User: What surface does this 92-residue minibinder cover on its target, a DUF448 domain-containing protein from Chloroflexota?

Target: MSDVKAKGEAHGCIVCGRLYQLYVVHDSQGRYVGSKVMSAGGKEVKGYGRPLVACERHSKEEIERAVNRVYGKQKEEDD

Starting binder: SKAEFLEFLNSFIKYAKKFLKMAKKDKDLRKEAGDSNLREFASLLSAARILLKMPLSAKQRKIIYKIFQKIMEKMLEIEVRAKLKKKARAAQ

Here is the predicted structure of the unmutated complex.
């Protein structure tokens, strides 16, 4: 079944911690599907299988370093 | 806060416009949404544009926010569900 549920959540930028409002989507099995950043200035960080956000001003390299710092050196491919 | 409310309404307007435009082009999305929902989203898009220009109390902003937040969630659920169903068919 392709049923999903969206829920508003606050998440901090992975680089600097600035809070953004996201809509986070999970499937019927509770698995992370994706998210949409509602607040201005933030962007979704894709490819890690979890609801990550970063300020638009951060470079890809800054974001990757920050993710590695928090979660270790891992990259998840899109489902 | 008033600024956060206006930012939210602008985000709703942007997404609702995009959603309705996608539904005109994508029959799978249109089918998943259904005519009743599409009419509701169009009405709320029009309402949001009017509400941006109105002097609203803090109490009014909280009520409007809750209503529009639930509609935002519904639109996103419909879009994602339509995409997942399309992906499942392609994997067949």
């Amino acid at each position: 079944m392709s049923d999903v549920k969206a829920k508003g959540e606050a998440h901090g930028c992975i680089v600097c911690g600035r809070l953004y409002q996201l809509y986070v989507v999970h499937d019927s099995q509770g698995r992370y599907v994706g998210s949409k950043v509602m607040s201005a200035g933030g962007k979704e960080v894709k490819g890690y299988g979890r609801p990550l956000v970063a300020c638009e001003r951060h470079s890809k390299e800054e974001i990757e370093r920050a993710v590695n710092r928090v979660y270790g050196k891992q990259k998840e491919e899109d489902d | 806060s008033k600024a956060e409310f206006l930012e939210f309404l602008n985000s709703f307007i942007k997404y609702a416009k995009k959603f309705l435009k996608m539904a005109k082009k994508d029959k799978d999305l249109r089918k998943e949404a259904g005519d009743s929902n599409l009419r509701e989203f169009a009405s709320l898009l029009s309402a949001a544009r009017i509400l941006l220009k109105m002097p609203l109390s803090a109490k009014q902003r909280k009520i409007i926010y809750k209503i529009f937040q639930k509609i935002m969630e519904k639109m996103l659920e419909i879009e994602v569900r339509a995409k997942l169903k399309k992906k499942a068919r392609a994997a067949q």

Expert: It covers a patch of strands and neighbouring loops. Binder helix 4 lies across the target's strand residues Val4, Lys5, Ala6, Tyr23, Val25 and Lys36 and reaches Ser2 in a loop. Helix 1 meets target Lys36 and the loop carrying Met38 and Ala40. All structures and outcomes here are computed predictions, and none comes from an experiment.

User: What does E77D do, in helix 4?

Expert: Predicted binding is reduced. Binder Glu77 rests against target Val4, Lys5 and Ala6 and hydrogen-bonds to the Ala6 backbone. Aspartate keeps the charge but is one carbon shorter, so reach may be the problem, though the mutant cannot be placed reliably enough to tell.

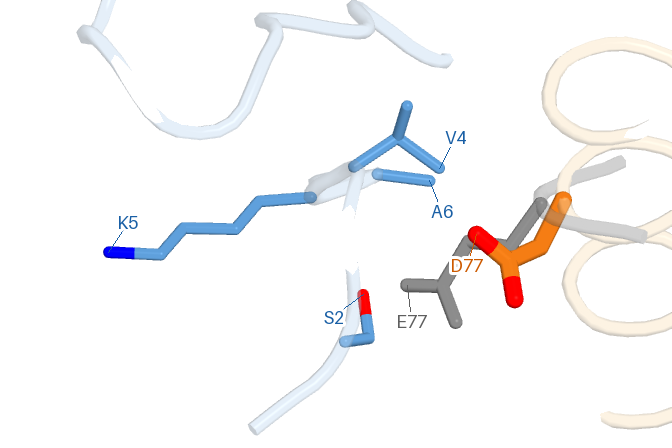
E77D is shown with the old side chain in gray, the new in orange, and target Ser2, Val4, Lys5 and Ala6 in blue. These views use one predicted model apiece and draw its polar contacts as dashes; the text goes by what most predictions agree on, which may be fewer bonds.

User: And Y15F, in helix 1?

Expert: Predicted binding is essentially unchanged. Phenylalanine lies against target Lys36 as tyrosine does, which suggests that the hydroxyl adds little. Tyr15 stays.

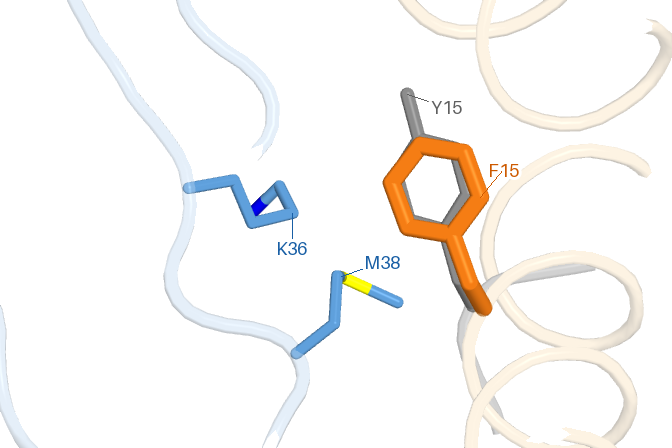
Y15F is shown beside target Lys36 and Met38.

User: What about A82V?

Expert: There is no clear predicted gain or loss. Neither alanine nor valine keeps in contact with the target from this helix 4 position, and the starting design remains the running best.

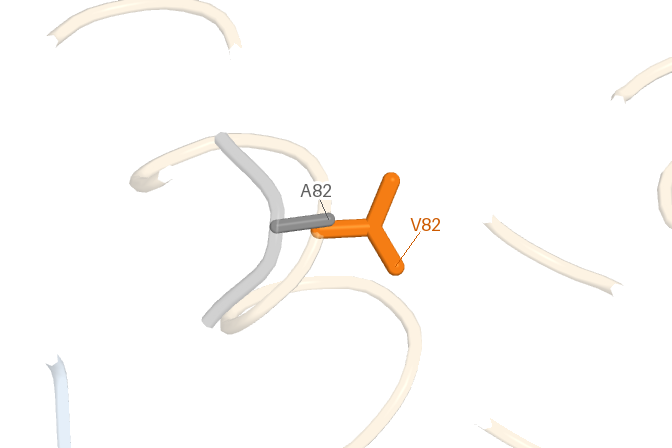
A82V is shown with no target residue near enough to draw.

User: How does L76I fare?

Expert: It brings a large predicted gain and becomes the running best. Like leucine, Ile76 touches target Ala6, Tyr23 and Lys36, but it trades Val25 for Met38. Elsewhere, binder Gln69 gains a hydrogen bond to target Tyr23 and binder Glu79 a salt bridge to Lys36, although binder Lys83 also brings its positive charge near that lysine. Isoleucine branches closer to the backbone, which may seat helix 4 better on the strands.

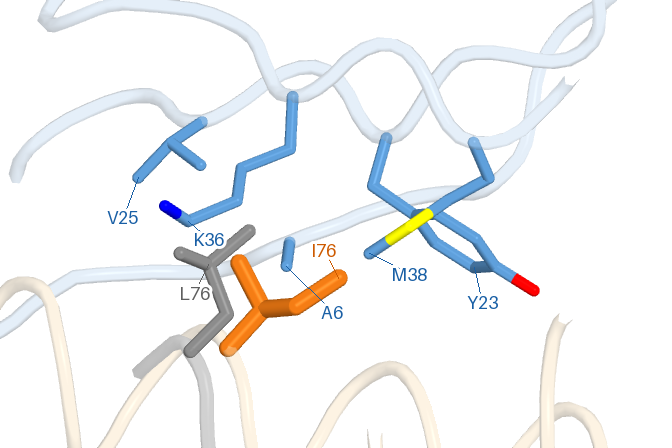
L76I is shown among target Ala6, Tyr23, Val25, Lys36 and Met38.

User: With Ile76 in place, what does I71A do?

Expert: Predicted binding holds about level. This helix 4 position has no lasting target contact with either side chain, so trimming it appears to cost the interface nothing. Ile71 is kept.

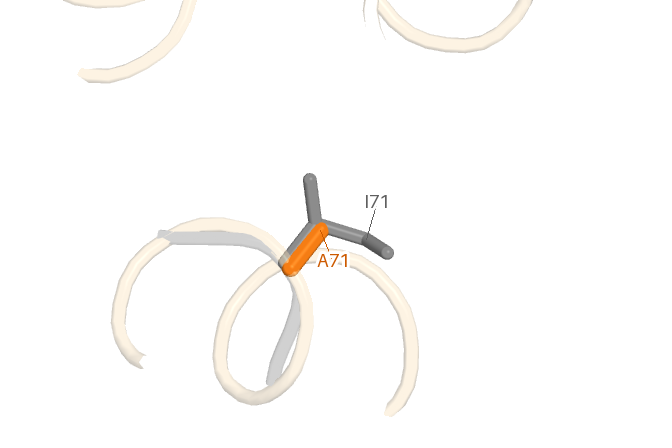
I71A is shown without target residues, none being close enough.

User: What happens with E77M?

Expert: It is predicted to weaken binding greatly. Met77 touches only target Val4, giving up Lys5 and Ala6, and binder Arg81 leaves target Ser2. Methionine has length but no carboxylate, so losing the hydrogen bond to the Ala6 backbone is a likely cause.

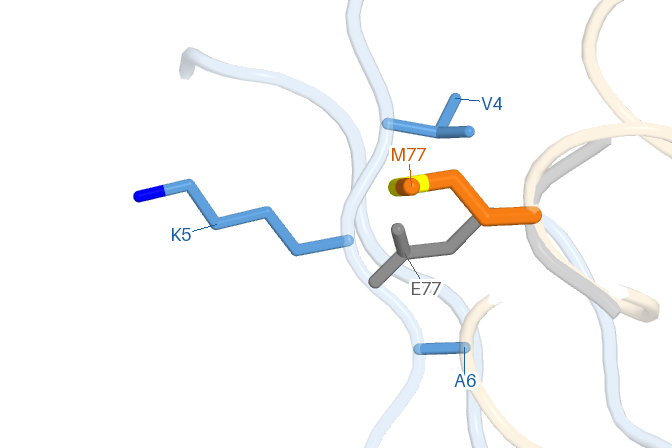
E77M is shown next to target Val4, Lys5 and Ala6.

User: And E73V, one helical turn earlier?

Expert: Predicted binding is about the same, so the swap is not adopted. Val73 keeps glutamate's contact with target Tyr23 but loses Ala6 and a hydrogen bond to the Gly8 backbone. Binder Tyr15 and Ile76 part from target Lys36 and Ala6 respectively, while binder Met72 picks up Met38. The lost contacts may be minor, or the new one may offset them.

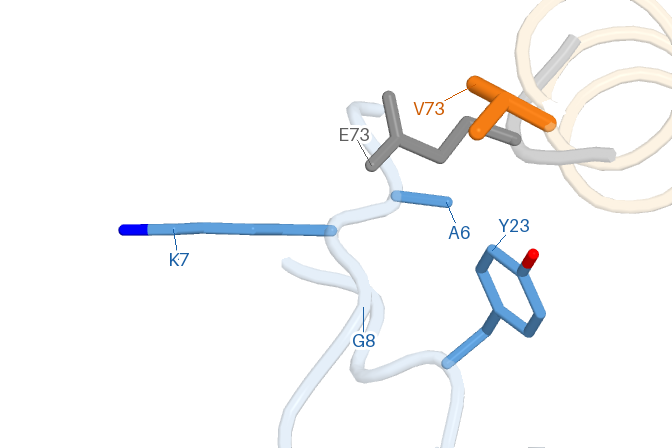
E73V is shown with target Ala6, Lys7, Gly8 and Tyr23.

User: What does Y15M do?

Expert: This mutant shows a predicted loss. In the running best, Tyr15 spans target Lys36 and Met38, whereas methionine reaches only Lys36. Since phenylalanine is tolerated in the starting design, a broad aromatic ring seems to be the useful feature.

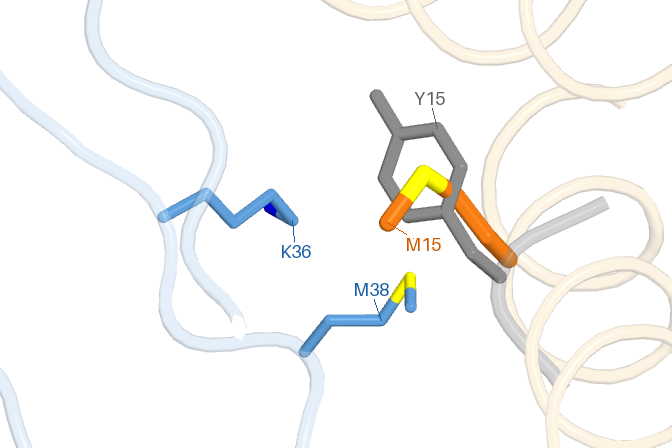
Y15M is shown alongside target Lys36 and Met38.

User: How does E77D behave now that the binder carries Ile76?

Expert: It again reduces predicted binding. Asp77 keeps the hydrogen bond to the target's Ala6 backbone and still touches Val4 and Lys5, but no longer sits snugly against Ala6. The bond alone seems insufficient, with glutamate's extra carbon allowing it to bond and pack together.

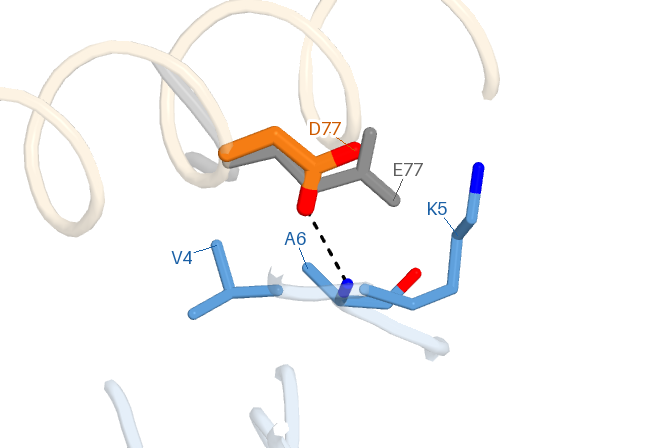
E77D is shown near target Val4, Lys5 and Ala6.

User: What about S11W, in helix 1?

Expert: It is predicted to destabilize the complex. Ser11 hydrogen-bonds to the backbone of target Met38. Tryptophan loses that bond and spreads over the loop at Met38, Ser39 and Ala40, while binder Met72 also gains Met38. The added contact apparently cannot replace a small, well-placed hydroxyl.

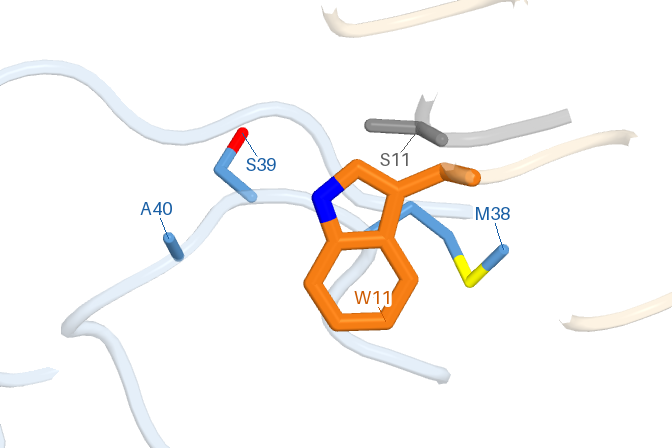
S11W is shown by target Met38, Ser39 and Ala40.

User: And V80F, in helix 4?

Expert: Predicted binding is improved, making L76I+V80F the running best. Valine touches target Val4 and Val25. Phenylalanine leaves Val4, keeps Val25 and extends over Val33, Gly34, Ser35 and Lys36. Glycine has no side chain, so the strand probably offers room for a flat ring there. Binder Met72 also gains target Met38, while binder Tyr15 loses Lys36 and binder Glu73 its bond to Gly8.

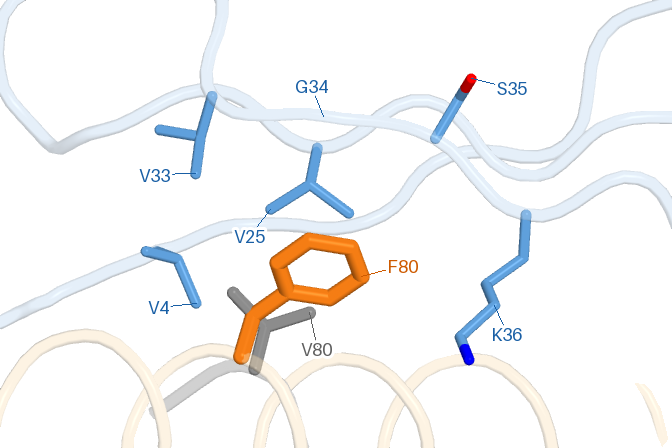
V80F is shown with target Val4, Val25, Val33, Gly34, Ser35 and Lys36.

User: What does E73A do on that background?

Expert: It leaves predicted binding much as it is, and Glu73 stays. Alanine retains target Tyr23 but not Ala6. Binder Gln69 exchanges its existing Tyr23 contacts for a backbone hydrogen bond, and target Met38 gains packing from binder Ser11 while losing Ile76. With valine also tolerated, position 73 seems not to need its charge.

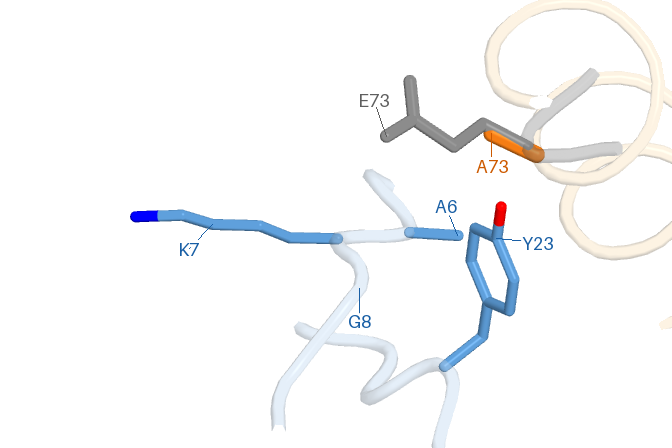
E73A is shown beside target Ala6, Lys7, Gly8 and Tyr23.

User: How about I76W?

Expert: The predicted loss is large. Ile76 nestles among target Ala6, Tyr23, Lys36 and Met38, and with tryptophan no dependable arrangement of the complex emerges. The double ring is probably too bulky for this central site.

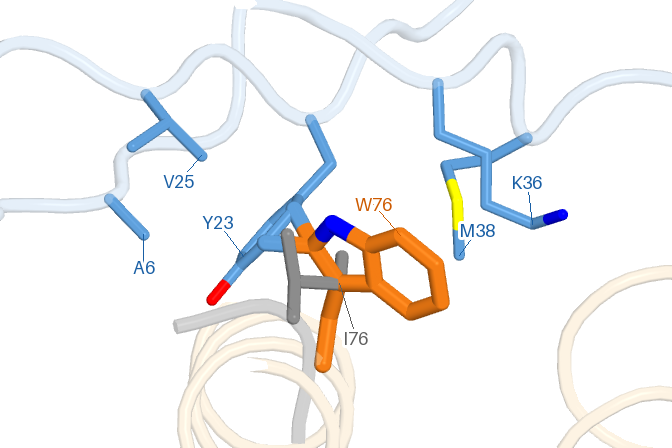
I76W is shown amid target Ala6, Tyr23, Val25, Lys36 and Met38.

User: What happens with L84R, farther along helix 4?

Expert: Predicted binding is effectively unchanged, so Leu84 remains. Leucine touches target Ser2 and Val33, while arginine touches Val4 and Val33, and binder Glu73 regains its bond to the Gly8 backbone. Arginine's flexible carbon chain may stand in for leucine.

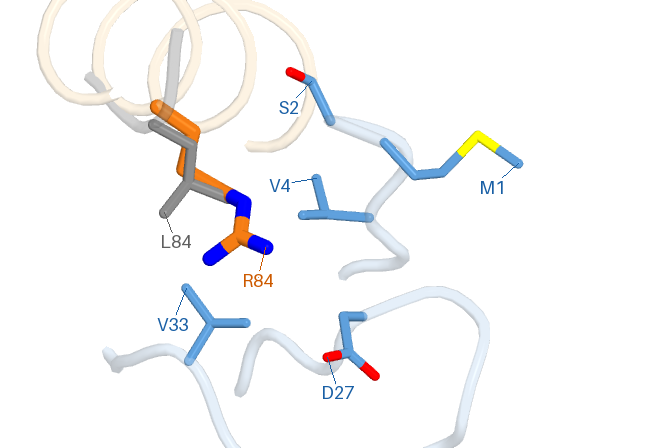
L84R is shown with target Met1, Ser2, Val4, Asp27 and Val33.

User: And L84Y?

Expert: That swap is predicted to weaken binding. Tyr84 loses target Val33 and only grazes Ser2, suggesting that its rigid ring cannot settle where leucine does.

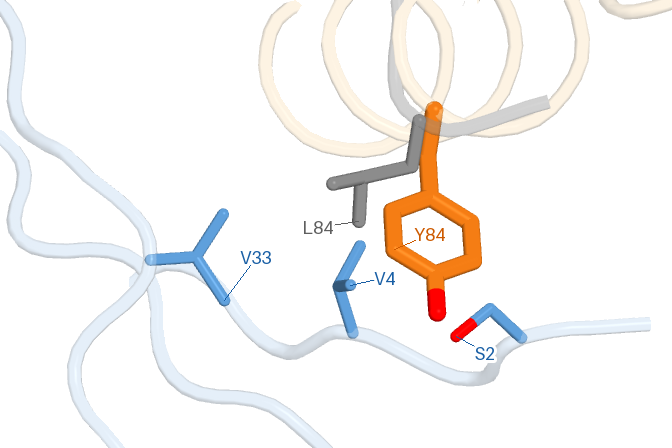
L84Y is shown near target Ser2, Val4 and Val33.

User: What about L84F?

Expert: Predicted binding is reduced here too. Phe84 meets target Val4 and Val33, as arginine does, so those contacts alone do not explain the loss. Binder Arg81 loses target Ser2, hinting that the ring disturbs this end of the helix.

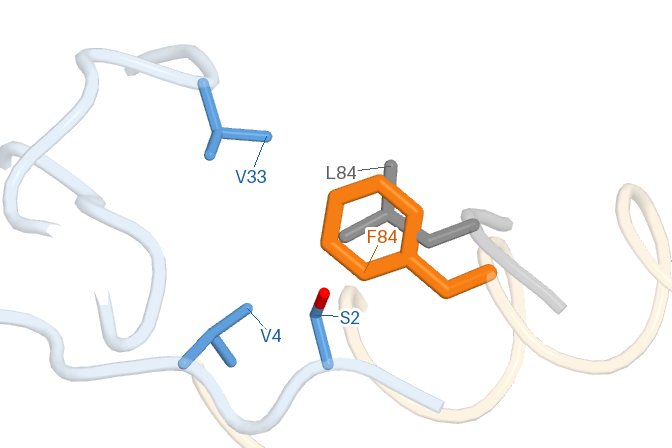
L84F is shown next to target Ser2, Val4 and Val33.

User: What does E77F do?

Expert: It is predicted to destabilize the complex severely, and the mutant's position on the target is uncertain. Phenylalanine's side chain cannot reproduce glutamate's hydrogen bond to the target's Ala6 backbone, and its bulk may fit poorly beside Val4 and Lys5.

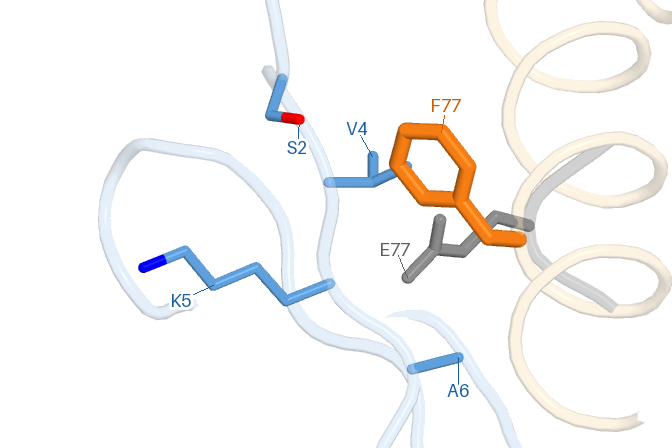
E77F is shown by target Ser2, Val4, Lys5 and Ala6.

User: How does M72W fare, in helix 4?

Expert: It gives a predicted loss. Tryptophan touches target Tyr23 and Met38 just as methionine does, but contacts change around it. Binder Tyr15 loses Met38, and binder Gln69's hydrogen bond to Tyr23 gives way to a backbone one. Binder Lys18 is no longer near the like-charged target Lys36, but crowding by the larger ring may outweigh that relief.

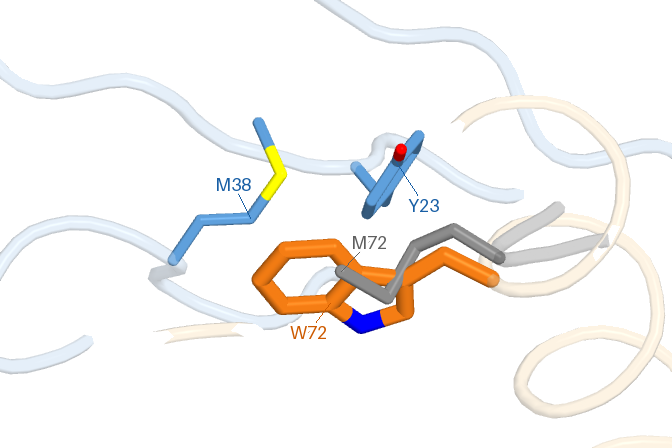
M72W is shown with target Tyr23 and Met38.

User: And Q69D, in the same helix?

Expert: It is predicted to strengthen binding and joins the running best. Asp69 keeps the hydrogen bond to target Tyr23 without glutamine's packing against it. Target Met38 gains packing from binder Ser11 and loses it from Ile76. A charged carboxylate may be a better acceptor for the tyrosine hydroxyl, though the contacts do not establish this.

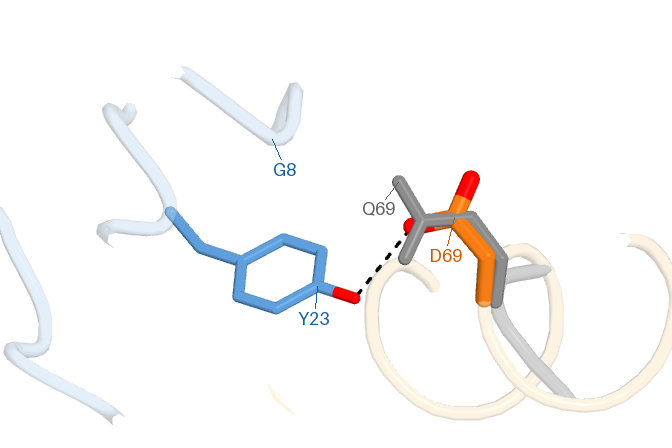
Q69D is shown beside target Gly8 and Tyr23.

User: Which design is best overall?

Expert: It is L76I+V80F+Q69D, with a confidently modelled interface and greatly improved predicted binding over the start.

Its sequence is: SKAEFLEFLNSFIKYAKKFLKMAKKDKDLRKEAGDSNLREFASLLSAARILLKMPLSAKQRKIIYKIFDKIMEKMIEIEFRAKLKKKARAAQ

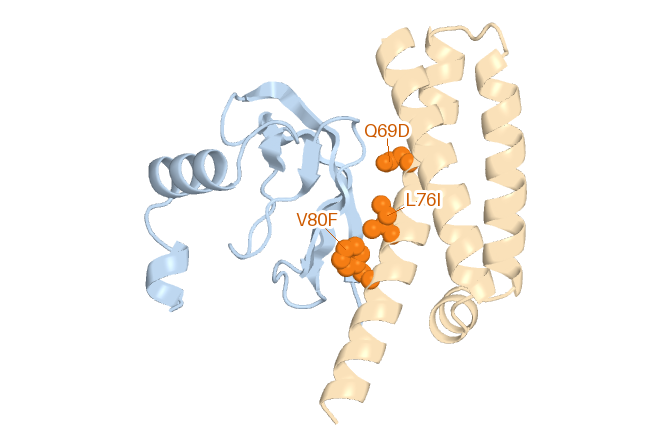
The whole final complex is shown with the target pale blue, the binder pale orange, and the side chains changed by L76I+V80F+Q69D as orange spheres.

User: What does this target want from a binder?

Expert: The predictions favor a helix laid across the strands with a closely fitted hydrophobic centre. Binder Ile76 sits among target Ala6, Tyr23 and Lys36, binder Phe80 covers Val25, Val33, Gly34 and Lys36, and flexible binder Met72 bridges Tyr23 and Met38.

Around that centre, they favor polar side chains with the proper reach: binder Glu77 for the target's Ala6 backbone, Ser11 for its Met38 backbone and Asp69 for its Tyr23. Binder Glu79 forms a modelled salt bridge with target Lys36, though no swap tests it alone. An aromatic ring appears to suit binder position 15, while positions 71, 73 and 82 tolerate the swaps tried.

They argue against shortening Glu77 or making it hydrophobic, against tryptophan at binder positions 11, 72 and 76, and against aromatic rings at 84, where leucine or arginine serves. Among these swaps, added bulk brings a predicted gain only at position 80, where the target seems to have room for it.